A phenylalanine, exposed on a loop just after two glycines, marked the site where a nanobody met its target, a DUF2787 domain-containing protein from Gammaproteobacteria. Every structure and binding outcome here was computed, not measured.

Target sequence: MNRKMTIHQSGLRLSVSQAFLNILYDVLPPHPDIPSATLIHFRDPKYTAEQGGFHPVEIRLLSRPDGWHFDYLTDFSYVGGPWPELEKELDISWRHPYVWHYLMGDIDAEEGSALFELWQRNFIRYWKMKIYTVSVHQER

Starting nanobody: QLQLVESGGGLVQAGGSMRLSCAASGSISKYYMGWHRQAPGKQRELVAAIHGDDPYYDDSVKGRFTISRDNTKNTVYLQMNSLKVEDTAVYYCARVSGSLLTFDYWGQGTQVTVSS

Modelled complex:
Amino acid sequence: MNRKMTIHQSGLRLSVSQAFLNILYDVLPPHPDIPSATLIHFRDPKYTAEQGGFHPVEIRLLSRPDGWHFDYLTDFSYVGGPWPELEKELDISWRHPYVWHYLMGDIDAEEGSALFELWQRNFIRYWKMKIYTVSVHQER
Amino acid sequence: QLQLVESGGGLVQAGGSMRLSCAASGSISKYYMGWHRQAPGKQRELVAAIHGDDPYYDDSVKGRFTISRDNTKNTVYLQMNSLKVEDTAVYYCARVSGSLLTFDYWGQGTQVTVSS
Repeated sequence: MNRKMTIHQSGLRLSVSQAFLNILYDVLPPHPDIPSATLIHFRDPKYTAEQGGFHPVEIRLLSRPDGWHFDYLTDFSYVGGPWPELEKELDISWRHPYVWHYLMGDIDAEEGSALFELWQRNFIRYWKMKIYTVSVHQER
Repeated sequence: QLQLVESGGGLVQAGGSMRLSCAASGSISKYYMGWHRQAPGKQRELVAAIHGDDPYYDDSVKGRFTISRDNTKNTVYLQMNSLKVEDTAVYYCARVSGSLLTFDYWGQGTQVTVSS
């Protein structure tokens, strides 16, 4: 297990569970030597507007000399209308920073951390049930 | 809206079996349907789900519980075998929304009590 490079927060200090971090460590590629970004997508290939399913997740991490740093975490849902499209549902940016939810708007750090704890609990459970297909893309 | 009614719970000895049923007021054929449970003092947790013929199980119940459905009766089943005292909980049927923050529709639940 080559986990010498840990995941850090900058800009926001949210409650992040070790179980959630362990999932990210399991799917991340080796930490690159040069600064880069890595996008991780978790998706249920059966999710459609008509049938429902598990909402997709995108997480962007930046590589730094001291390890990985959260950039953003976003999940998406189909929004109603004649042509449903995936739109942001929960959106967390460590860099700007903000926590935002499409029904609540901007959320302060205390309430945002509580919401993110619930989010992580559900995500971990869906991960353990093997719902997600995972893809990882490194940006230059 | 969709109504879900659970039945089949009760008292059972450890090692025993029980089958829960969830009758839906409408078609369930195209939805992810699931069973959750809530043990005393604990949060509600997803135990099993099914979409089409593809079941999903929490590790704590794999090999012991089987989720299935009968689309002609709009009914979802949870067959529970080799029951343990830690399976004691209220079991809820739900349409699994897949939302990371909430579920859409719930039944009232059915109590399962496993005695040693």

Numbering ran sequentially along each chain, without an antibody scheme. All changes were in the binder, each mutant being built on and compared with the current lead, the best design up to that point.

## Mutant 1: position 98

Changing Gly98 to Ser in CDR3 gave much lower predicted affinity. The glycine had made a backbone-to-backbone hydrogen bond with target His55, and the mutant could not be placed reliably. Glycine allows close approaches and unusual backbone angles, so the loop, as it sat here, may have had no room for a side chain.

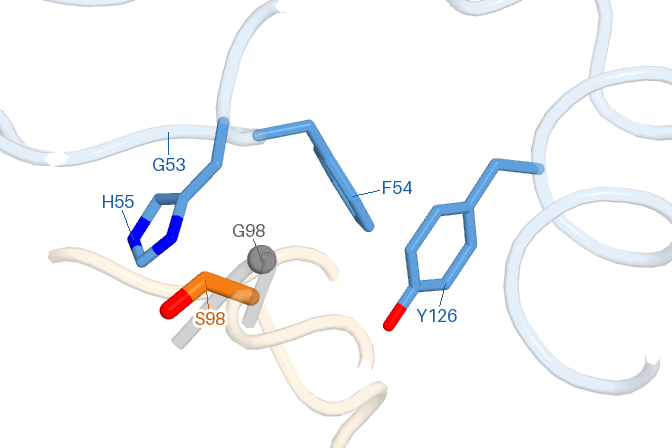
Gly98 to Ser beside target Phe54, His55 and Tyr126, with the old residue gray, the new one orange and target residues blue. The close-ups each come from a single predicted structure, whose polar contacts are dashed; only those that persist from model to model count as bonds in the text.

## Mutant 2: position 100

With Leu100 to Val in CDR3, predicted affinity was much higher, and this became the current lead. Leucine had rested against target Asp75, Trp119, Asn122, Phe123 and Tyr126, its backbone bonded to Asn122. The shorter valine lay against target Leu118 instead.

Elsewhere, binder Lys30 gained a salt bridge to target Glu50, binder Tyr32 a backbone bond to Gln51, and binder Leu46 contact with Phe54. The bonds from Tyr32 to target Asp44 and from Gly98 to His55 disappeared. The benefit probably came from a reseating of the whole nanobody.

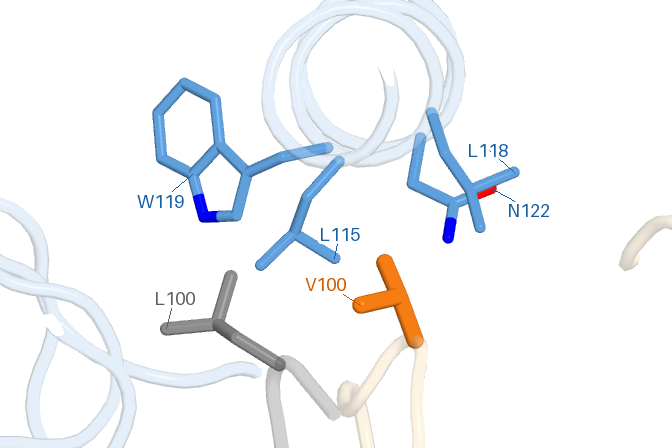
Leu100 to Val near target Leu118, Trp119 and Asn122, with the old binder overlaid on the new pose.

## Mutant 3: position 98

Gly98 to Ser, now alongside Val100, left predicted affinity much lower. In the current lead, the glycine backbone bonded to that of target Gly53. The serine mutant had no dependable placement, suggesting that Val100 alone had not made room for it.

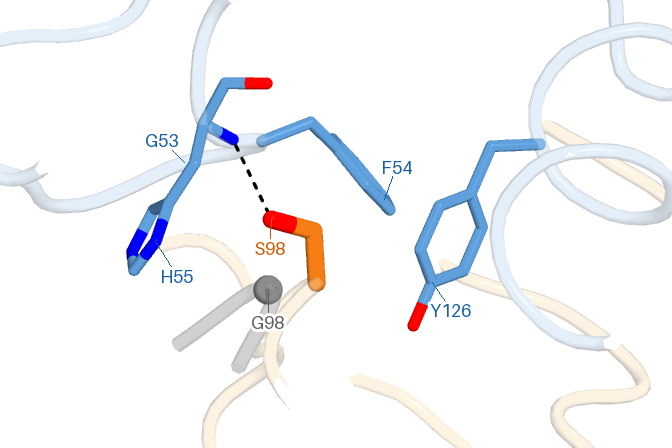
Gly98 to Ser with target Gly53, Phe54, His55 and Tyr126.

## Mutant 4: positions 56, 97 and 100

Tyr56 to His in CDR2 came with Ser97 to Asn and Val100 to Leu in CDR3, and predicted affinity was lower. His56 traded tyrosine's hydrogen bond to target Lys46 for one to the Met129 backbone. Asn97 only grazed target Gly53 and His55. Leu100 returned to its old place by target Trp119 and Phe123, while binder Val96 and Ser99 lost their bonds to target Gly53 and Glu89. This resembled a return to the starting pose, though no single change could be blamed.

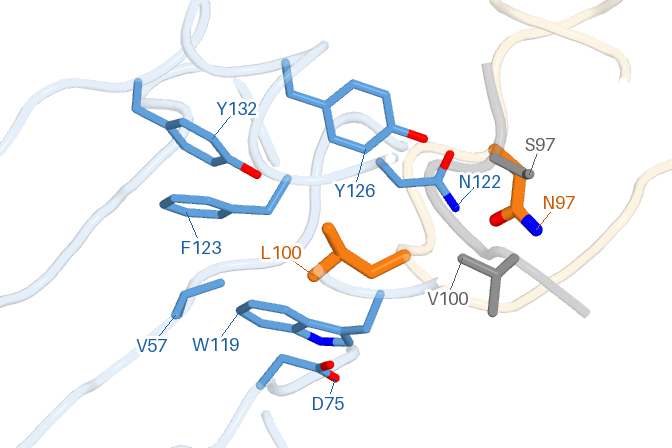
Val100 to Leu and Ser97 to Asn with target Asp75, Trp119, Phe123 and Tyr126, the old binder overlaid on the new pose.

## Mutant 5: position 56

Predicted affinity was lower for Tyr56 to Phe. The ring still lay against target Ile131, but without its hydroxyl it could not hydrogen-bond to Lys46. Binder His51 also lost its packing against target Gln51. The tyrosine's polar tip therefore appeared useful.

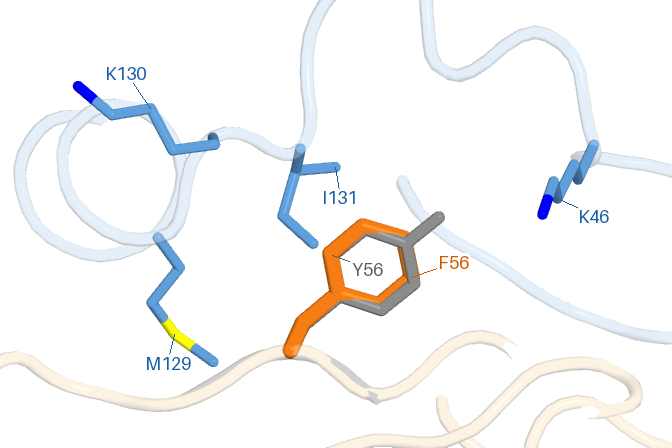
Tyr56 to Phe near target Lys46 and Ile131.

## Mutant 6: positions 51, 96 and 98

Together, His51 to Asn in CDR2 and Val96 to Pro and Gly98 to Tyr in CDR3 made predicted affinity much lower. His51 had hydrogen-bonded to target Gln51, and both CDR3 residues to the Gly53 backbone. No trustworthy complex emerged. Proline's missing amide hydrogen or tyrosine's bulk could have disrupted the backbone pairing, but their effects were not separable.

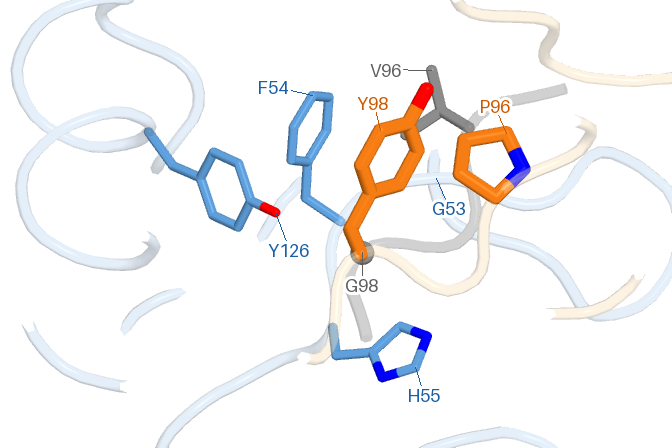
Gly98 to Tyr and Val96 to Pro beside target Gly53, Phe54 and His55.

## Mutant 7: position 95

Arg95 to Phe, at the start of CDR3, resulted in far lower predicted affinity. Arginine had run along target Gln51 and Gly52 and donated a hydrogen bond to the Glu50 backbone. A rigid, nonpolar ring cannot supply that bond, which may explain why the mutant found no convincing position.

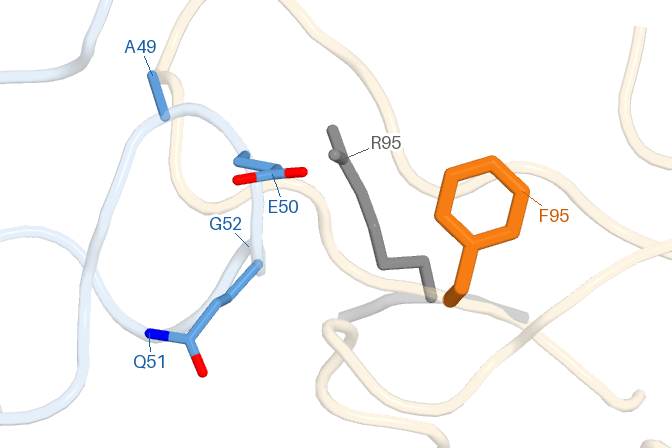
Arg95 to Phe near target Glu50, Gln51 and Gly52, with the mutant overlaid on the earlier pose.

## Mutant 8: position 97

On its own, Ser97 to Asn gave higher predicted affinity and was carried forward. Serine had bonded to target His55 through its backbone, whereas asparagine used its side chain. The longer amide plausibly reached the histidine better, a bond it had not made in mutant 4.

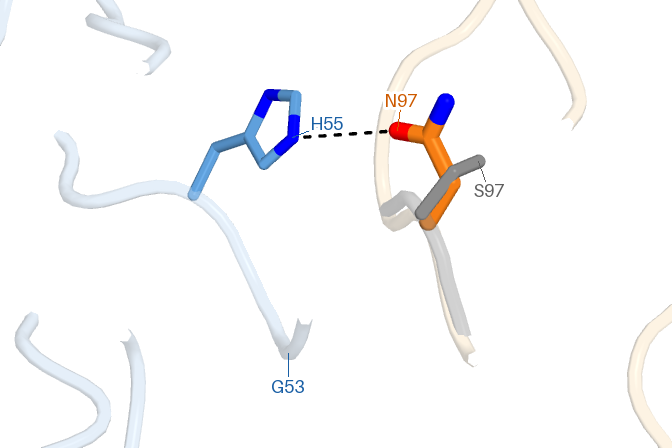
Ser97 to Asn beside target Gly53 and His55.

## Mutant 9: position 32

After Tyr32 to Val in CDR1, predicted affinity was much lower. Valine still touched target Gly53 and Phe54 but lost Gly52 and the backbone bond to Gln51. Its neighbours Lys30 and Tyr31 also let go of target Glu50. The large ring seemed to help seat CDR1 against this loop.

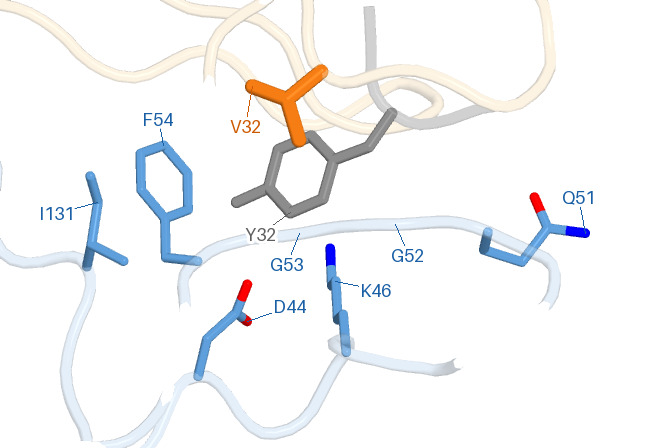
Tyr32 to Val with target Gln51, Gly52, Gly53 and Phe54.

## Mutant 10: position 31

Tyr31 to Asn, also in CDR1, lowered predicted affinity. Tyrosine had leaned on target Glu50, while the small, polar asparagine scarcely reached Glu50 or Gln51. New contact between binder Tyr32 and target Asp44 apparently did not make up for the lost packing.

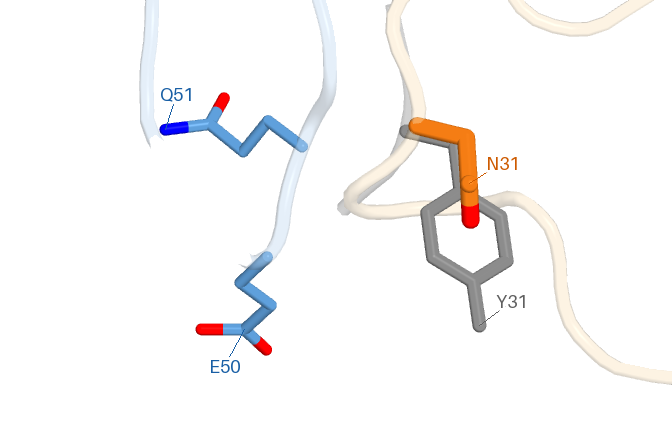
Tyr31 to Asn near target Glu50 and Gln51.

## Mutant 11: positions 31, 98 and 103

Combining Tyr31 to Leu, Gly98 to Ser and Phe103 to Leu produced higher predicted affinity, and all three entered the current lead. Leu31 settled against target Gln51 instead of Glu50, and binder Lys30 lost its salt bridge. Ser98 nestled against target Phe54 and Tyr126 and hydrogen-bonded to the His55 backbone. In CDR3, binder Leu103 met the target's own Leu103, where phenylalanine had made no lasting contact.

Since Ser98 alone had twice been very unfavorable, one or both companion changes probably helped accommodate it.

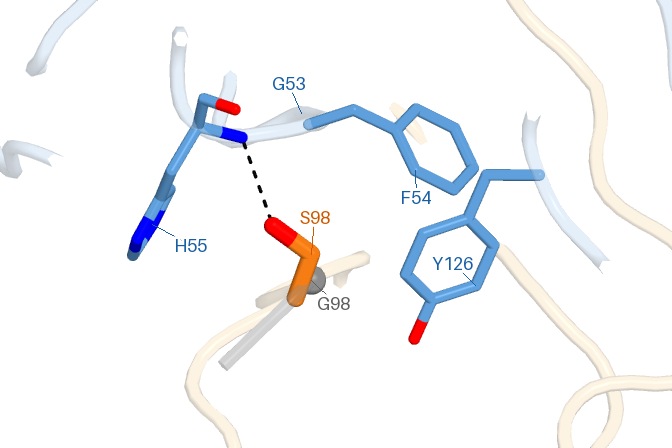
Gly98 to Ser among target Phe54, His55 and Tyr126.

## Mutant 12: position 97

Predicted affinity was far lower with Asn97 to Gly. A backbone bond replaced the side-chain bond to target His55, and neighbouring Ser98 lost its hold on target Phe54, His55 and Tyr126. Glycine's flexibility may have loosened this stretch of CDR3.

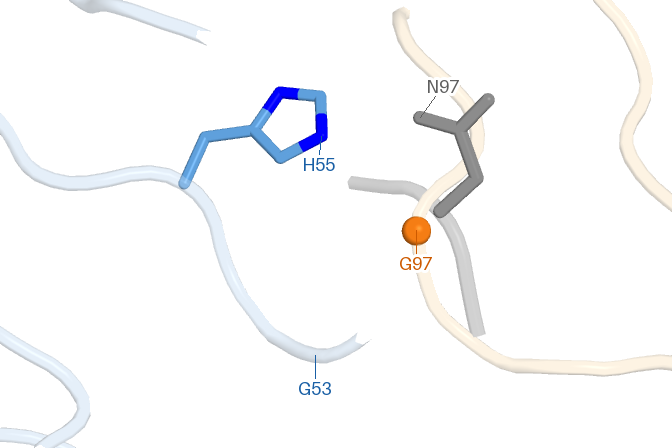
Asn97 to Gly beside target Gly53 and His55.

## Mutant 13: position 98

Ser98 to Asn led to lower predicted affinity. Asparagine kept serine's interactions with target Phe54, Tyr126 and the His55 backbone, and added packing and a hydrogen bond with His55. The contacts did not explain the decline.

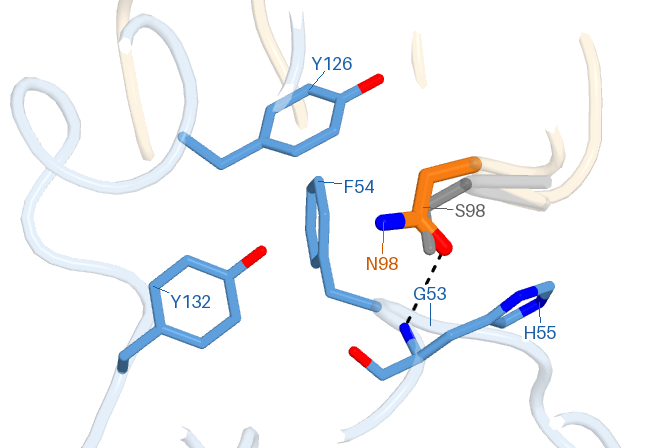
Ser98 to Asn among target Phe54, His55 and Tyr126.

## Mutant 14: position 57

For Tyr57 to Lys in CDR2, predicted affinity came out lower. Both residues merely brushed target Met129, so the interface offered no clear reason.

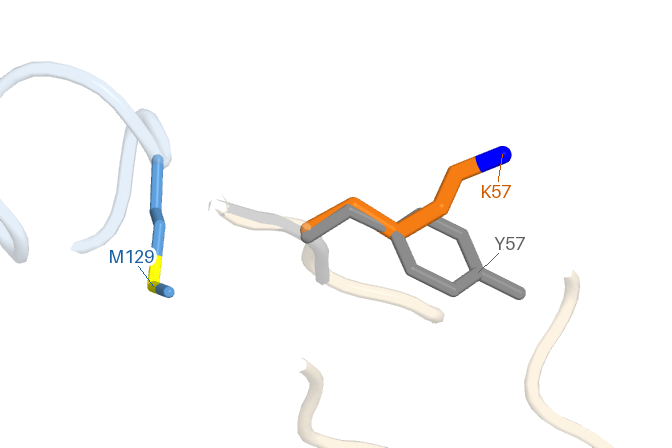
Tyr57 to Lys near target Met129.

## Mutant 15: positions 30, 97 and 103

The mutant carrying Lys30 to Gln, Asn97 to His and Leu103 to Ala had lower predicted affinity. Position 30 was peripheral before and after. His97 lacked the hydrogen bond to target His55, Ala103 fell short of target Leu103, and binder His51 lost packing against target Gln51. Any of these losses could have contributed.

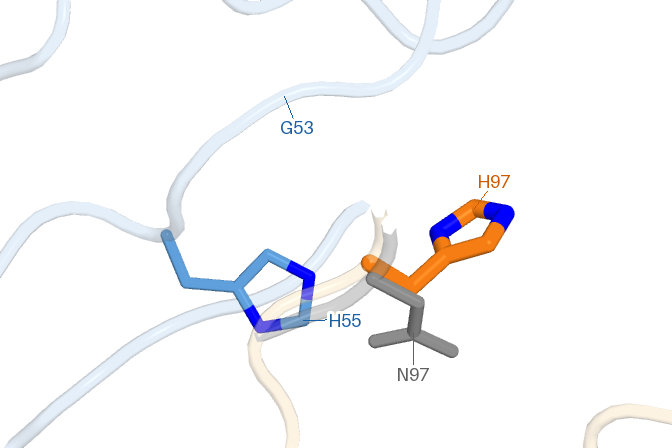
Asn97 to His beside target Gly53 and His55.

## Mutant 16: position 32

Tyr32 to Leu sent predicted affinity much lower. Leucine preserved the backbone bond to target Gln51 and contact with Gly53 and Phe54, but lost Asp44, Lys46 and Gly52. The binder's and target's Leu103 also parted. As with valine, an aliphatic side chain seemed unable to replace tyrosine's broad ring and hydroxyl, which here had bonded to Asp44.

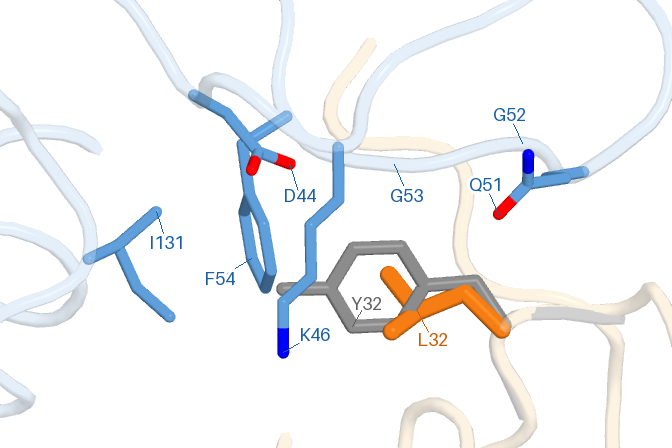
Tyr32 to Leu with target Asp44, Lys46, Gly52 and Phe54.

## The final design

Mutant 11 was the best overall, with much higher predicted affinity than the start. It carried Tyr31 to Leu, Ser97 to Asn, Gly98 to Ser, Leu100 to Val and Phe103 to Leu.

Final sequence: QLQLVESGGGLVQAGGSMRLSCAASGSISKLYMGWHRQAPGKQRELVAAIHGDDPYYDDSVKGRFTISRDNTKNTVYLQMNSLKVEDTAVYYCARVNSSVLTLDYWGQGTQVTVSS

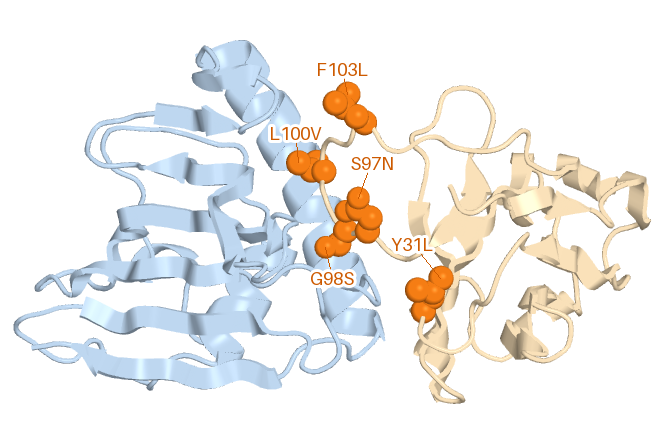
The final complex, with the target pale blue, the binder pale orange and side chains that differ from the start as orange spheres.

## What the predictions favored

The predictions favored a binder that gripped the target loop from Ala49 to His55. That meant tyrosine at binder position 32 to cover the glycines, arginine at 95 to bond to the backbone, and Val96 paired with target Gly53. Asparagine at 97 and serine at 98 supplied compact hydrogen-bonding groups for target His55, although Ser98 was favored only in the company of Leu31 and Leu103.

Around this core, the preferred design had valine at 100 against the target helix bearing Leu115, Leu118 and Trp119, and tyrosine at 56 reaching target Lys46. Salt bridges from binder Asp54 to target Lys46, and from binder Glu45 and Asp58 to target Arg125, were modelled but never varied.

The predictions argued against aliphatic residues at 32, phenylalanine at 56 or 95, glycine at 97, leucine at 100, asparagine at 31 or 98, and lysine at 57. At 98 and 100, the side chain with more contacts was not the one with higher predicted affinity.